The target is a protein phosphatase from Gammaproteobacteria: MSETQAQLRITGHTDTGRRREHNQDHIGFDQELGIAVLADGMGGHKAGEVAAHMAVKFVLEKLQKLVLQETSVSITGSQLLEFVSNTISSSNTEIFRAQEKEEAYRSMGTTIVAALVVGSQVYVGHVGDSRLYLYRNRTVKRLTKDHSLVQDLIDRGFYTEREARGANVGHVVTRAMGTKLDVDVDTAEESLLPYDLLMLCSDGLTDMVSDWQIAETIDENIADLDLAAKKLIALANLNGGKDNISVILMQT

The starting binder is a nanobody: QVQLQESGGGLVQAGGSLRLSCAASGYTFIILYSGWYRQAPGKEREFVAAIFINGNTDYADSVKGRFTISRDNAKNTVYLQMNSLKPEDTAVYYCAALIDEPHGPEGYWGQGTQVTVSS

Modelled complex:
């Protein structure tokens, strides 16, 4: 455990941005166990902050218990993906039921993106439009597909990708935690190489900072992950800071 | 089962106006997107106008300033007001919608209504 921990570095930062009064993003991670979780809360009157906090806390704690509890049979990659998916599904149900009990939390919801690194593999689950990127060979590659109106329009053939870039569709999330009793969780698995970097982020980063600028900032600061994360947030704020900004970087 | 029904098409002289309607029935779910598309004989279907759940609108360059999309949420109806019509606007006009359903968003198309603009 200690040797594996020494090879994985995780840092995370969150910022309210320049235009919002409250930060409804929440992040959590465990460097020793290779876990990162990010949630972008939505809902008025601080309800989104509650949903995001519940999601991150629940999922982080459950994944921690899974990793620490593994004592006998080797868990397969498909079983790890299933655990990630089921954990997120259970968190969704907890958030949904909490708003039934508390009128102040009505209409609360959140995105979630979670990454679990075991060995040389990452196991990903997500709901909503928060993202996970892989930095490799000085470029970034998105490993998640947004659950958003613009993406659904593309998938259904109403817009091409080019038309969608010019469309005045806004940021409408079409799948979120806590809004329904059940939610479909998307999963992904990726093989990691030495020096790969994973980035979890909320749309406050990607609305303000292009993929090219993200890759450049990471490349220029590859030796200092904490500084890289802070510079990404600073760049998003320089470019407008229109929303809450959250970043988690994980390096192998 | 959701159904989209277009109406208001017909024959009109160049420079004239028509108002198309698209009524959605058979559901109680939220409409995320409504759009109008058109297809002239021998051509590919093309985008005309859209209105999104947040109220934003988009238009194809060829119709900006002449066409206006709007909606009446109480009636689940989307309108396309077409002014200053030109012969090149002649096409079958299709209504499209993306609707938030219990198992995820689903896309729907109407059967189309003919608009013919004579010179």
């Amino acid at each position: 455990m200690s040797e594996t921990q020494a090879q994985l570095r995780i840092t995370g930062h969150t910022d309210t941005g320049r235009r919002r009064e409250h930060n409804q993003d929440h992040i959590g991670f465990d460097q020793e166990l290779g876990i990162a979780v990010l949630a972008d809360g939505m809902g008025g009157h601080k309800a989104g902050e509650v949903a995001a906090h519940m999601a991150v806390k629940f999922v982080l704690e459950k994944l921690q218990k899974l990793v620490l509890q593994e004592t006998s049979v080797s868990i397969t990659g498909s079983q790890l993906l299933e655990f990630v998916s089921n954990t997120i599904s259970s968190s969704n149900t907890e958030i949904f039921r909490a708003q039934e009990k508390e009128e102040a939390y009505r209409s609360m919801g959140t995105t979630i993106v979670a990454a679990l690194v075991v060995g040389s593999q990452v196991y990903v689950g997500h709901v909503g439009d928060s993202r996970l990127y892989l930095y490799r060979n000085r470029t970034v590659k998105r490993l998640t597909k947004d659950h958003s109106l613009v993406q659904d329009l593309i998938d259904r053939g109403f817009y091409t990708e080019r038309e969608a870039r010019g469309a005045n569709v806004g940021h409408v999330v079409t799948r979120a935690m806590g809004t329904k009793l059940d939610v479909d969780v998307d999963t992904a698995e990726e093989s990691l190489l030495p020096y790969d970097l994973l980035m979890l982020c909320s749309d406050g980063l990607t609305d303000m900072v292009s993929d090219w600028q993200i890759a450049e900032t990471i490349d220029e600061n590859i030796a200092d992950l904490d500084l890289a994360a802070k510079k990404l947030i600073a760049l998003a704020n320089l470019n407008g800071g229109k929303d809450n900004i959250s970043v988690i970087l994980m390096q192998t | 089962q959701v159904q989209l029904q277009e109406s208001g098409g017909g024959l009109v002289q160049a420079g004239g106006s028509l108002r198309l309607s698209c009524a959605a029935s058979g559901y109680t779910f939220i409409i995320l997107y409504s759009g109008w598309y058109r297809q002239a004989p021998g051509k590919e279907r093309e985008f005309v106008a859209a209105i999104f759940i947040n109220g934003n609108t988009d238009y194809a360059d060829s119709v900006k300033g002449r066409f206006t999309i709007s909606r009446d949420n109480a009636k689940n109806t989307v309108y396309l007001q077409m002014n200053s019509l030109k012969p090149e606007d002649t096409a079958v006009y299709y209504c499209a919608a993306l609707i938030d359903e219990p198992h995820g968003p689903e896309g729907y198309w109407g059967q189309g209504t003919q608009v013919t603009v004579s010179s």

The site includes a helix bearing target Leu149, Leu153 and Arg156, loops presenting Phe158, Tyr159, Asn168, Val169 and Val172, and a charged stretch from Lys180 to Asp186. Numbering is sequential along each chain. All structures and shifts in binding here come from computation, not measurement. Each design is compared with the template, the best design so far.

Q: Could you tell me whether Asn56→Ile with Ile99→Val improves this binder's predicted affinity?

A: No, predicted affinity drops sharply. In CDR2, Asn56 rests against target Asn168 and hydrogen-bonds to its backbone and side chain. Isoleucine cannot make those bonds and meets target Val169 instead. Binder position 99 has no stable contact either way, so position 56 is the likelier cause, though this pair cannot settle it.

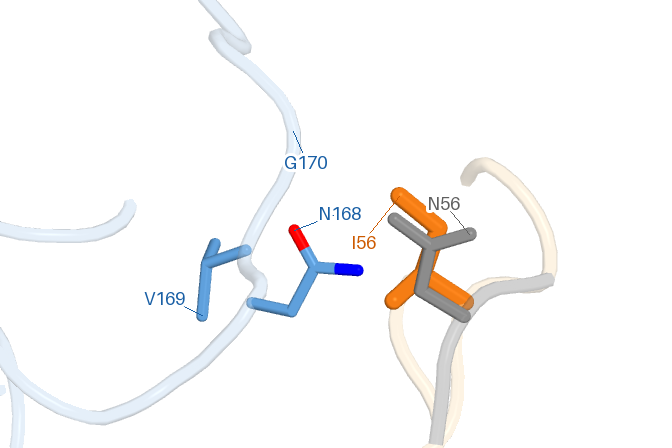
Asn56→Ile is shown near target Asn168, Val169 and Gly170, with the old side chain gray, the new one orange and target residues blue. Dashes in these pictures mark polar contacts in a single prediction; the description keeps to bonds found in a majority of the models.

Q: Tell me if Leu32→Tyr compromises modelled binding.

A: It doesn't; modelled binding strengthens, and this design becomes the template. Leu32, in CDR1, only grazes target Leu149 and Thr174. Tyrosine settles against target Val172 and Thr174, suggesting that its larger ring fills the space better, although binder Pro105 loses its contact with that threonine.

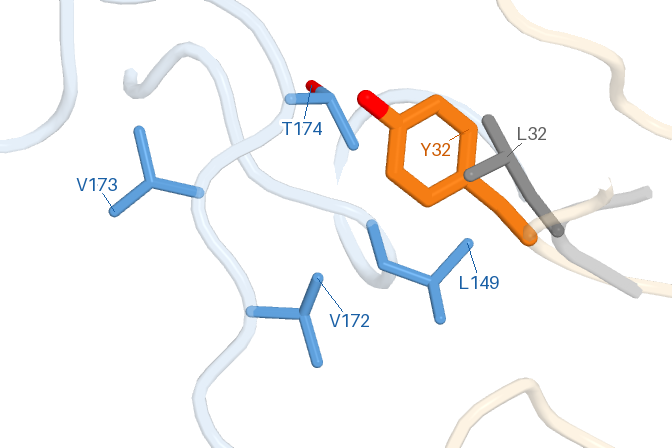
Leu32→Tyr is shown with target Leu149, Val172 and Thr174.

Q: Predict the direction in which Asn56→Arg shifts affinity.

A: Downward; affinity likely drops a long way. Arginine only brushes target Asn168, losing both the hydrogen bonds and the packing. A hydrophobic replacement and a long charged one have now fared badly, which suggests that asparagine's short amide fits this loop closely.

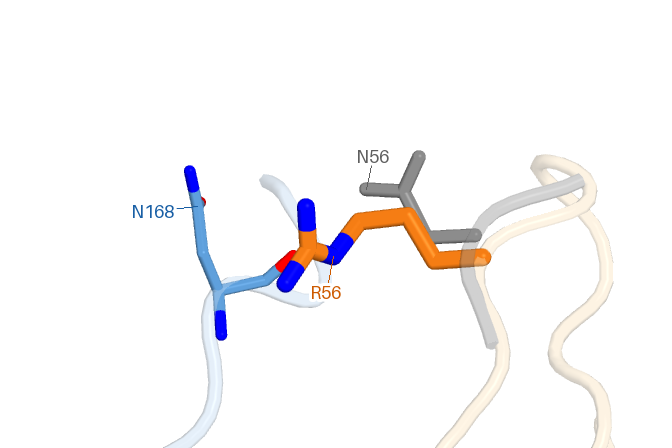
Asn56→Arg is shown beside target Asn168.

Q: Does Tyr108→Lys improve computed affinity?

A: No, computed affinity falls. Tyr108, in CDR3, lightly touches target Phe158, while lysine finds no lasting partner. The salt bridge from binder Glu106 to target Arg156 also disappears, perhaps because the new positive charge competes for the glutamate.

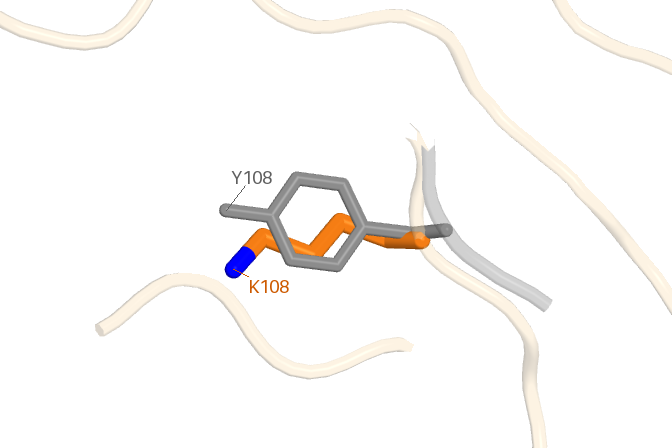
Tyr108→Lys is shown, with no target residue near enough to draw.

Q: Tell me if Tyr33→Asn with Asp58→Asn compromises predicted binding.

A: Yes, predicted binding suffers badly. In the template, Tyr33 lies against target Leu153, Phe158 and Tyr159, and binder Asp58 hydrogen-bonds to that same Tyr159. The new design cannot be placed reliably on the target, so its contacts are unknown. Removing a ring from a hydrophobic patch is plausibly costly, but either change could contribute.

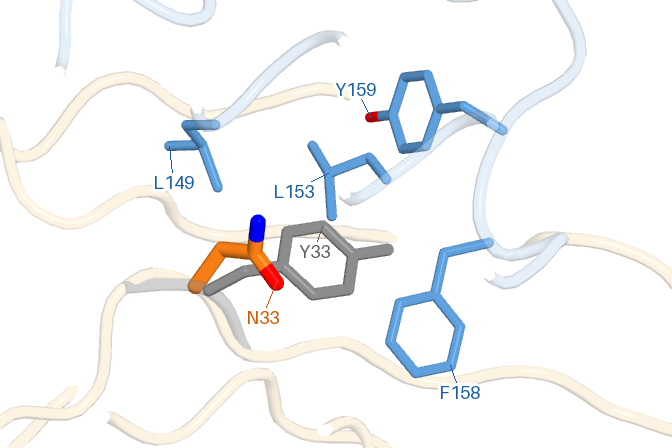
Tyr33→Asn is overlaid on the template's pose, near target Leu153, Phe158 and Tyr159.

Q: Which way is His103→Arg expected to shift affinity?

A: Neither way; affinity is likely about unchanged, and the template stays. His103, in CDR3, hardly reaches target Asp184, whereas arginine lies against it and forms a salt bridge. Binder Pro105 regains target Thr174, while binder Phe52 loses target Asn168. A new charge pair need not bring a net gain.

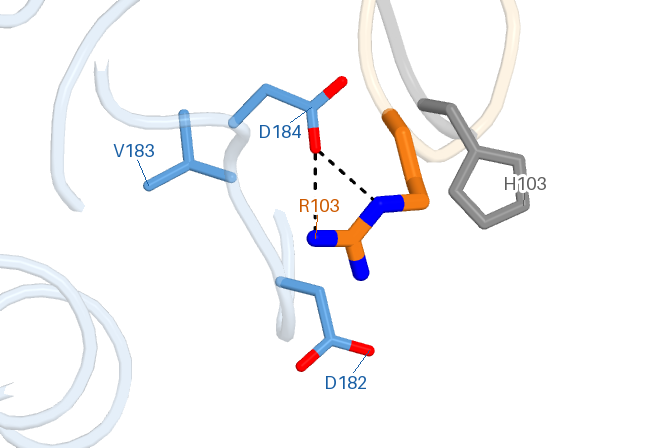
His103→Arg is shown with target Asp182, Val183 and Asp184.

Q: Could you say whether Asn54→Trp improves modelled affinity?

A: No, modelled affinity falls steeply. Binder Asn54 hydrogen-bonds to the backbone of target Val169, and tryptophan trades that bond for packing against target Val172. Its bulk seems to unsettle CDR2, since binder Phe52 and Asn56 also lose contacts.

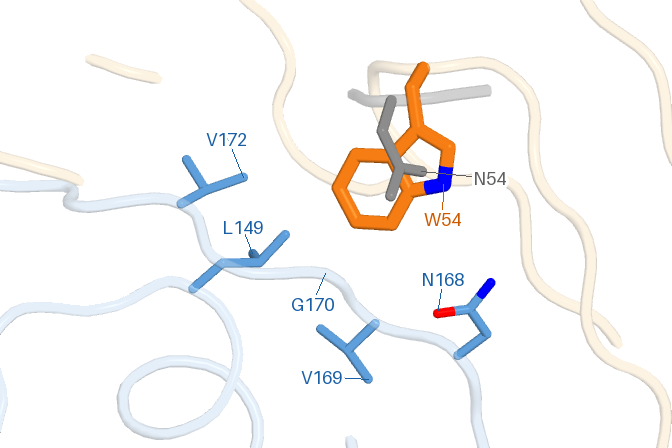
Asn54→Trp is shown near target Asn168, Val169 and Val172.

Q: Tell me if Phe52→Leu compromises computed binding.

A: No, computed binding is about intact, though the template keeps phenylalanine. Its ring touches target Leu153, Tyr159, Asn168 and Val169, while leucine touches Leu149 and Val169. A smaller hydrophobic residue apparently suffices here. Binder Asn56 also loses its bond to the side chain of target Asn168, hinting that this particular bond is dispensable.

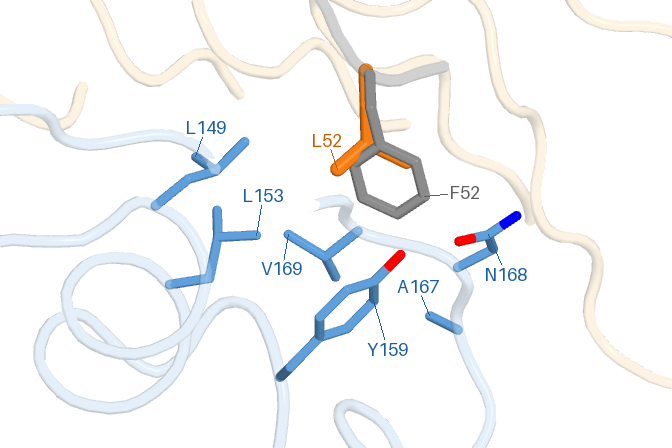
Phe52→Leu is shown among target Leu149, Leu153, Tyr159, Asn168 and Val169.

Q: Predict how Glu101→Gln with Gly107→Trp shifts affinity.

A: Downward; affinity likely drops. Binder position 101 keeps its backbone hydrogen bond to target Lys180. Tryptophan presses on target Leu153, Arg156 and Phe158, where glycine makes little contact. However, binder Tyr33 loses target Phe158 and Tyr159, and framework Tyr37 loses its bond to the Phe158 backbone. The new ring may displace more useful contacts.

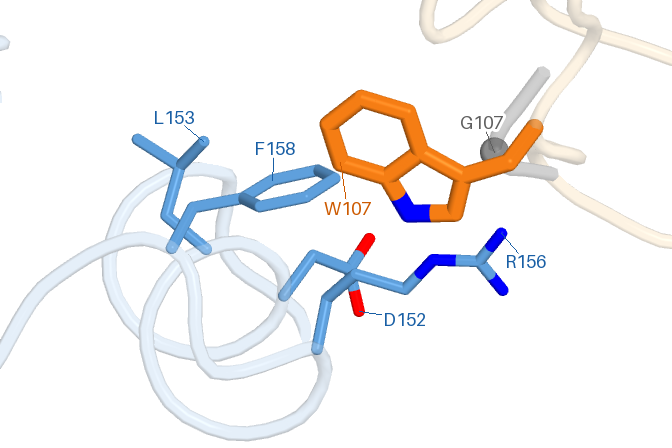
Gly107→Trp is shown with target Leu153, Arg156 and Phe158.

Q: Does Ala97→Val with Gly107→Tyr improve predicted affinity?

A: No, predicted affinity is much lower. Valine gives up alanine's faint contact with target Phe158. Tyrosine leans on target Arg156 and Phe158, and binder Tyr33 and Tyr37 lose the same contacts as with tryptophan. This again suggests crowding, though the valine may share responsibility.

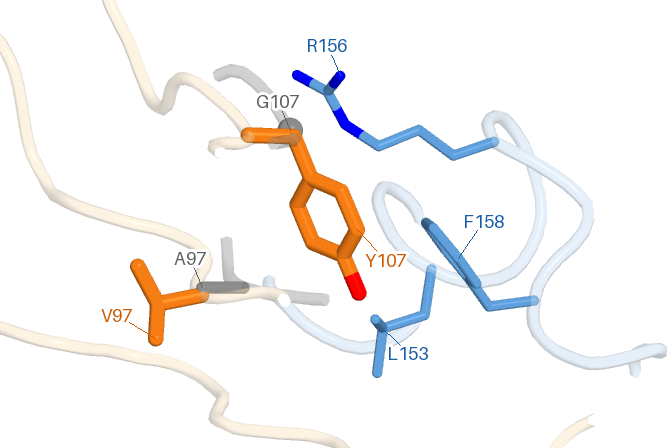
Gly107→Tyr and Ala97→Val are shown near target Leu153, Arg156 and Phe158.

Q: Tell me if Tyr33→Phe with His103→Arg compromises modelled binding.

A: It doesn't; modelled binding strengthens, and both changes enter the template. Phenylalanine keeps tyrosine's contacts with target Leu153, Phe158 and Tyr159, and arginine again pairs with target Asp184. Since His103→Arg alone is about neutral, Tyr33→Phe appears to make the difference, at least alongside it. Shedding the hydroxyl may make the ring easier to bury.

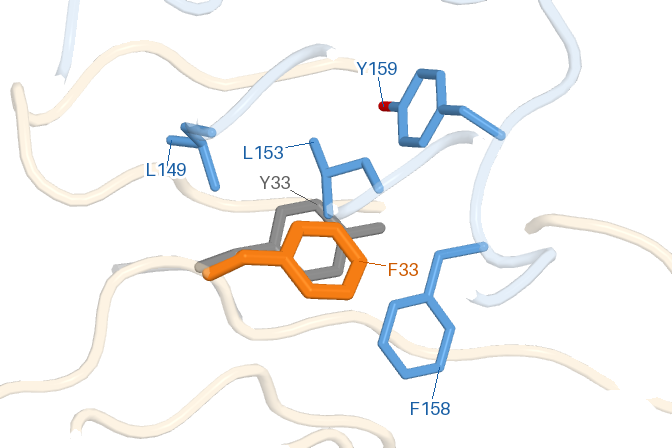
Tyr33→Phe is shown among target Leu149, Leu153, Phe158 and Tyr159.

Q: Predict the direction in which Phe52→Leu with Asp100→Gly shifts affinity.

A: Downward; affinity likely drops sharply. Leucine keeps target Val169 but lets go of Leu153 and Tyr159, and glycine removes the salt bridge to target Lys180. The earlier tolerance of leucine points toward Asp100→Gly, which may also loosen CDR3. The template has since changed, however, so this remains uncertain.

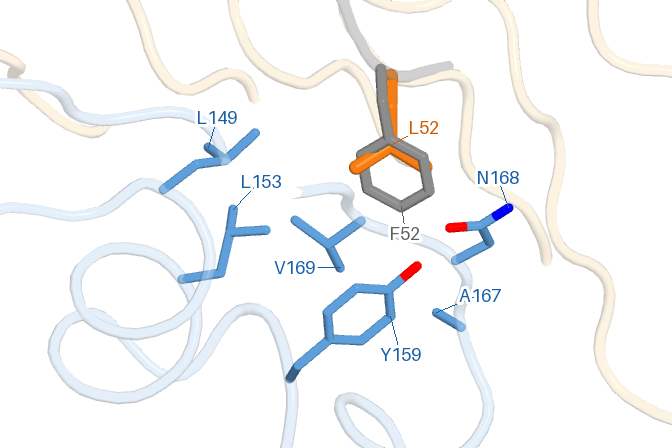
Phe52→Leu is shown near target Leu153, Tyr159 and Val169.

Q: Could you tell me whether Gly104→Arg improves computed affinity?

A: Yes, computed affinity improves, and this design becomes the template. Glycine merely skims target Lys180. Arginine lies along target Arg175 and Asp184 and forms salt bridges with Asp184 and Asp186, while binder Arg103 gains one with target Asp182. These attractions apparently outweigh the nearby positive charges of target Arg156 and Arg175.

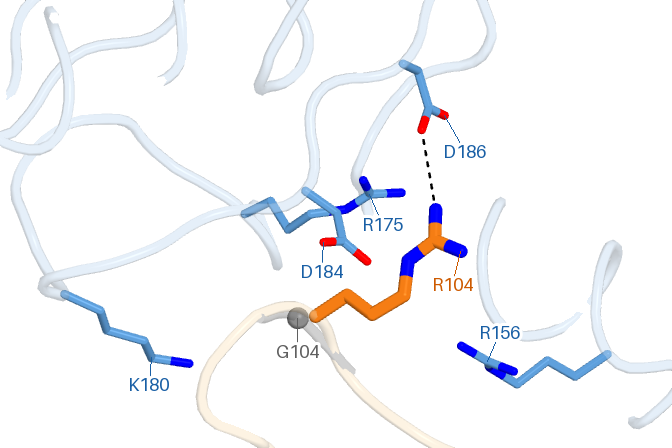
Gly104→Arg is shown with target Arg156, Arg175, Lys180, Asp184 and Asp186.

Q: Tell me if Gly107→Arg compromises predicted binding.

A: Yes, predicted binding weakens. Arginine rests on target Arg156 and Phe158, which glycine scarcely reaches, and hydrogen-bonds to the Arg156 backbone. These added contacts do not explain the loss. Charge repulsion may contribute, but limited room would fit all three large residues tried here.

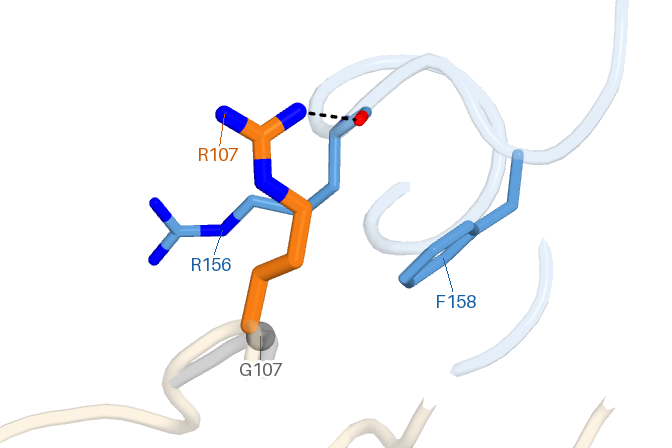
Gly107→Arg is shown beside target Arg156 and Phe158.

Q: Which way is Ala96→Thr expected to move affinity?

A: Downward; affinity likely falls. Ala96, at the base of CDR3, touches target Phe158, and so does threonine. The contacts offer no explanation, though a larger, more polar side chain may sit less comfortably against the ring.

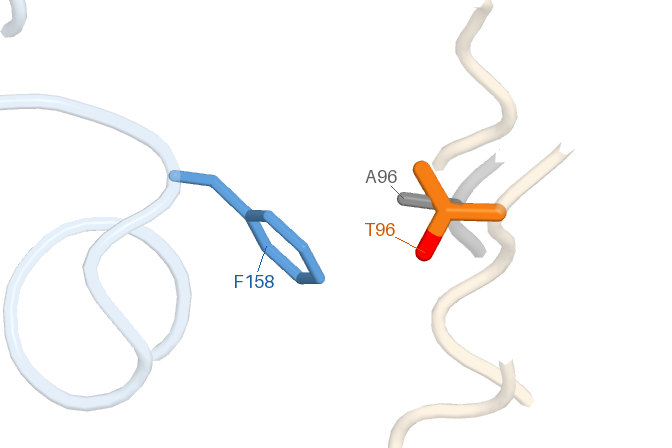
Ala96→Thr is shown beside target Phe158.

Q: Does Ala96→Val improve modelled affinity?

A: No, modelled affinity drops, although contact with target Phe158 again persists. Valine resembles threonine in shape but is nonpolar, so size or branching is a likelier shared problem than polarity.

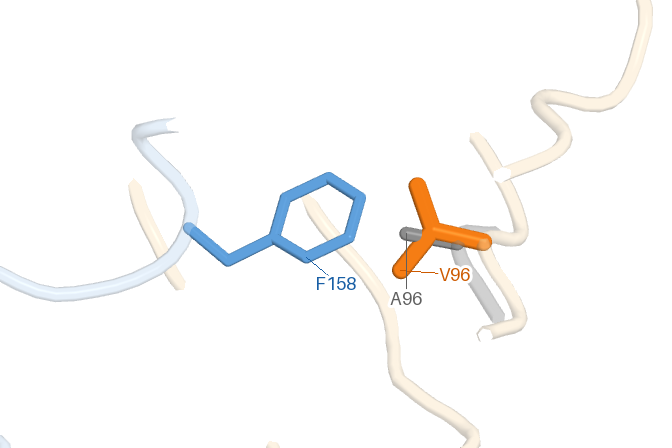
Ala96→Val is shown beside target Phe158.

The best design overall carries Leu32→Tyr, Tyr33→Phe, His103→Arg and Gly104→Arg, and is predicted to bind far better than the start: QVQLQESGGGLVQAGGSLRLSCAASGYTFIIYFSGWYRQAPGKEREFVAAIFINGNTDYADSVKGRFTISRDNAKNTVYLQMNSLKPEDTAVYYCAALIDEPRRPEGYWGQGTQVTVSS

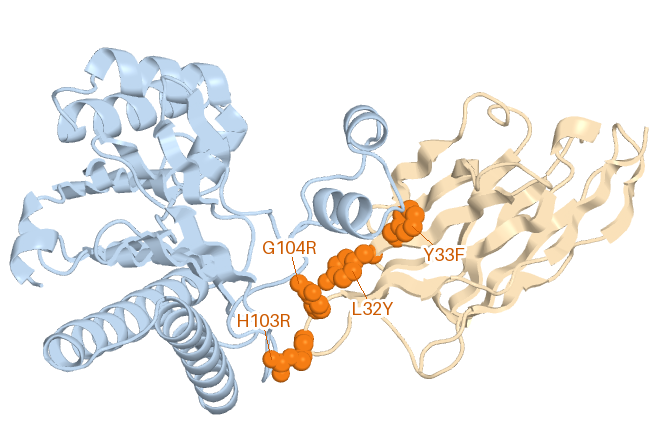
The whole final complex is shown with the target pale blue, the binder pale orange and the side chains that differ from the start as orange spheres.

The predictions favor a binder that matches three parts of this site. For the hydrophobic surface, they favor aromatic rings: binder Tyr32 against target Leu149, Val172 and Thr174, and binder Phe33 against target Leu153, Phe158 and Tyr159, supported by framework Tyr37 and Trp109 and a hydrophobic residue at binder position 52. For the target's Asn168 and Val169, they favor short amides, binder Asn54 and Asn56, that hydrogen-bond to the backbone. For the charged stretch, they favor opposite charges: binder Asp100 facing target Lys180, and binder Arg104, alongside Arg103, facing the target's aspartates.

They also favor keeping binder Ala96 and Gly107 small, and disfavor lysine at 108 or bulkier replacements for the two asparagines. Around target Phe158 especially, a larger side chain can add contacts and still lower predicted affinity.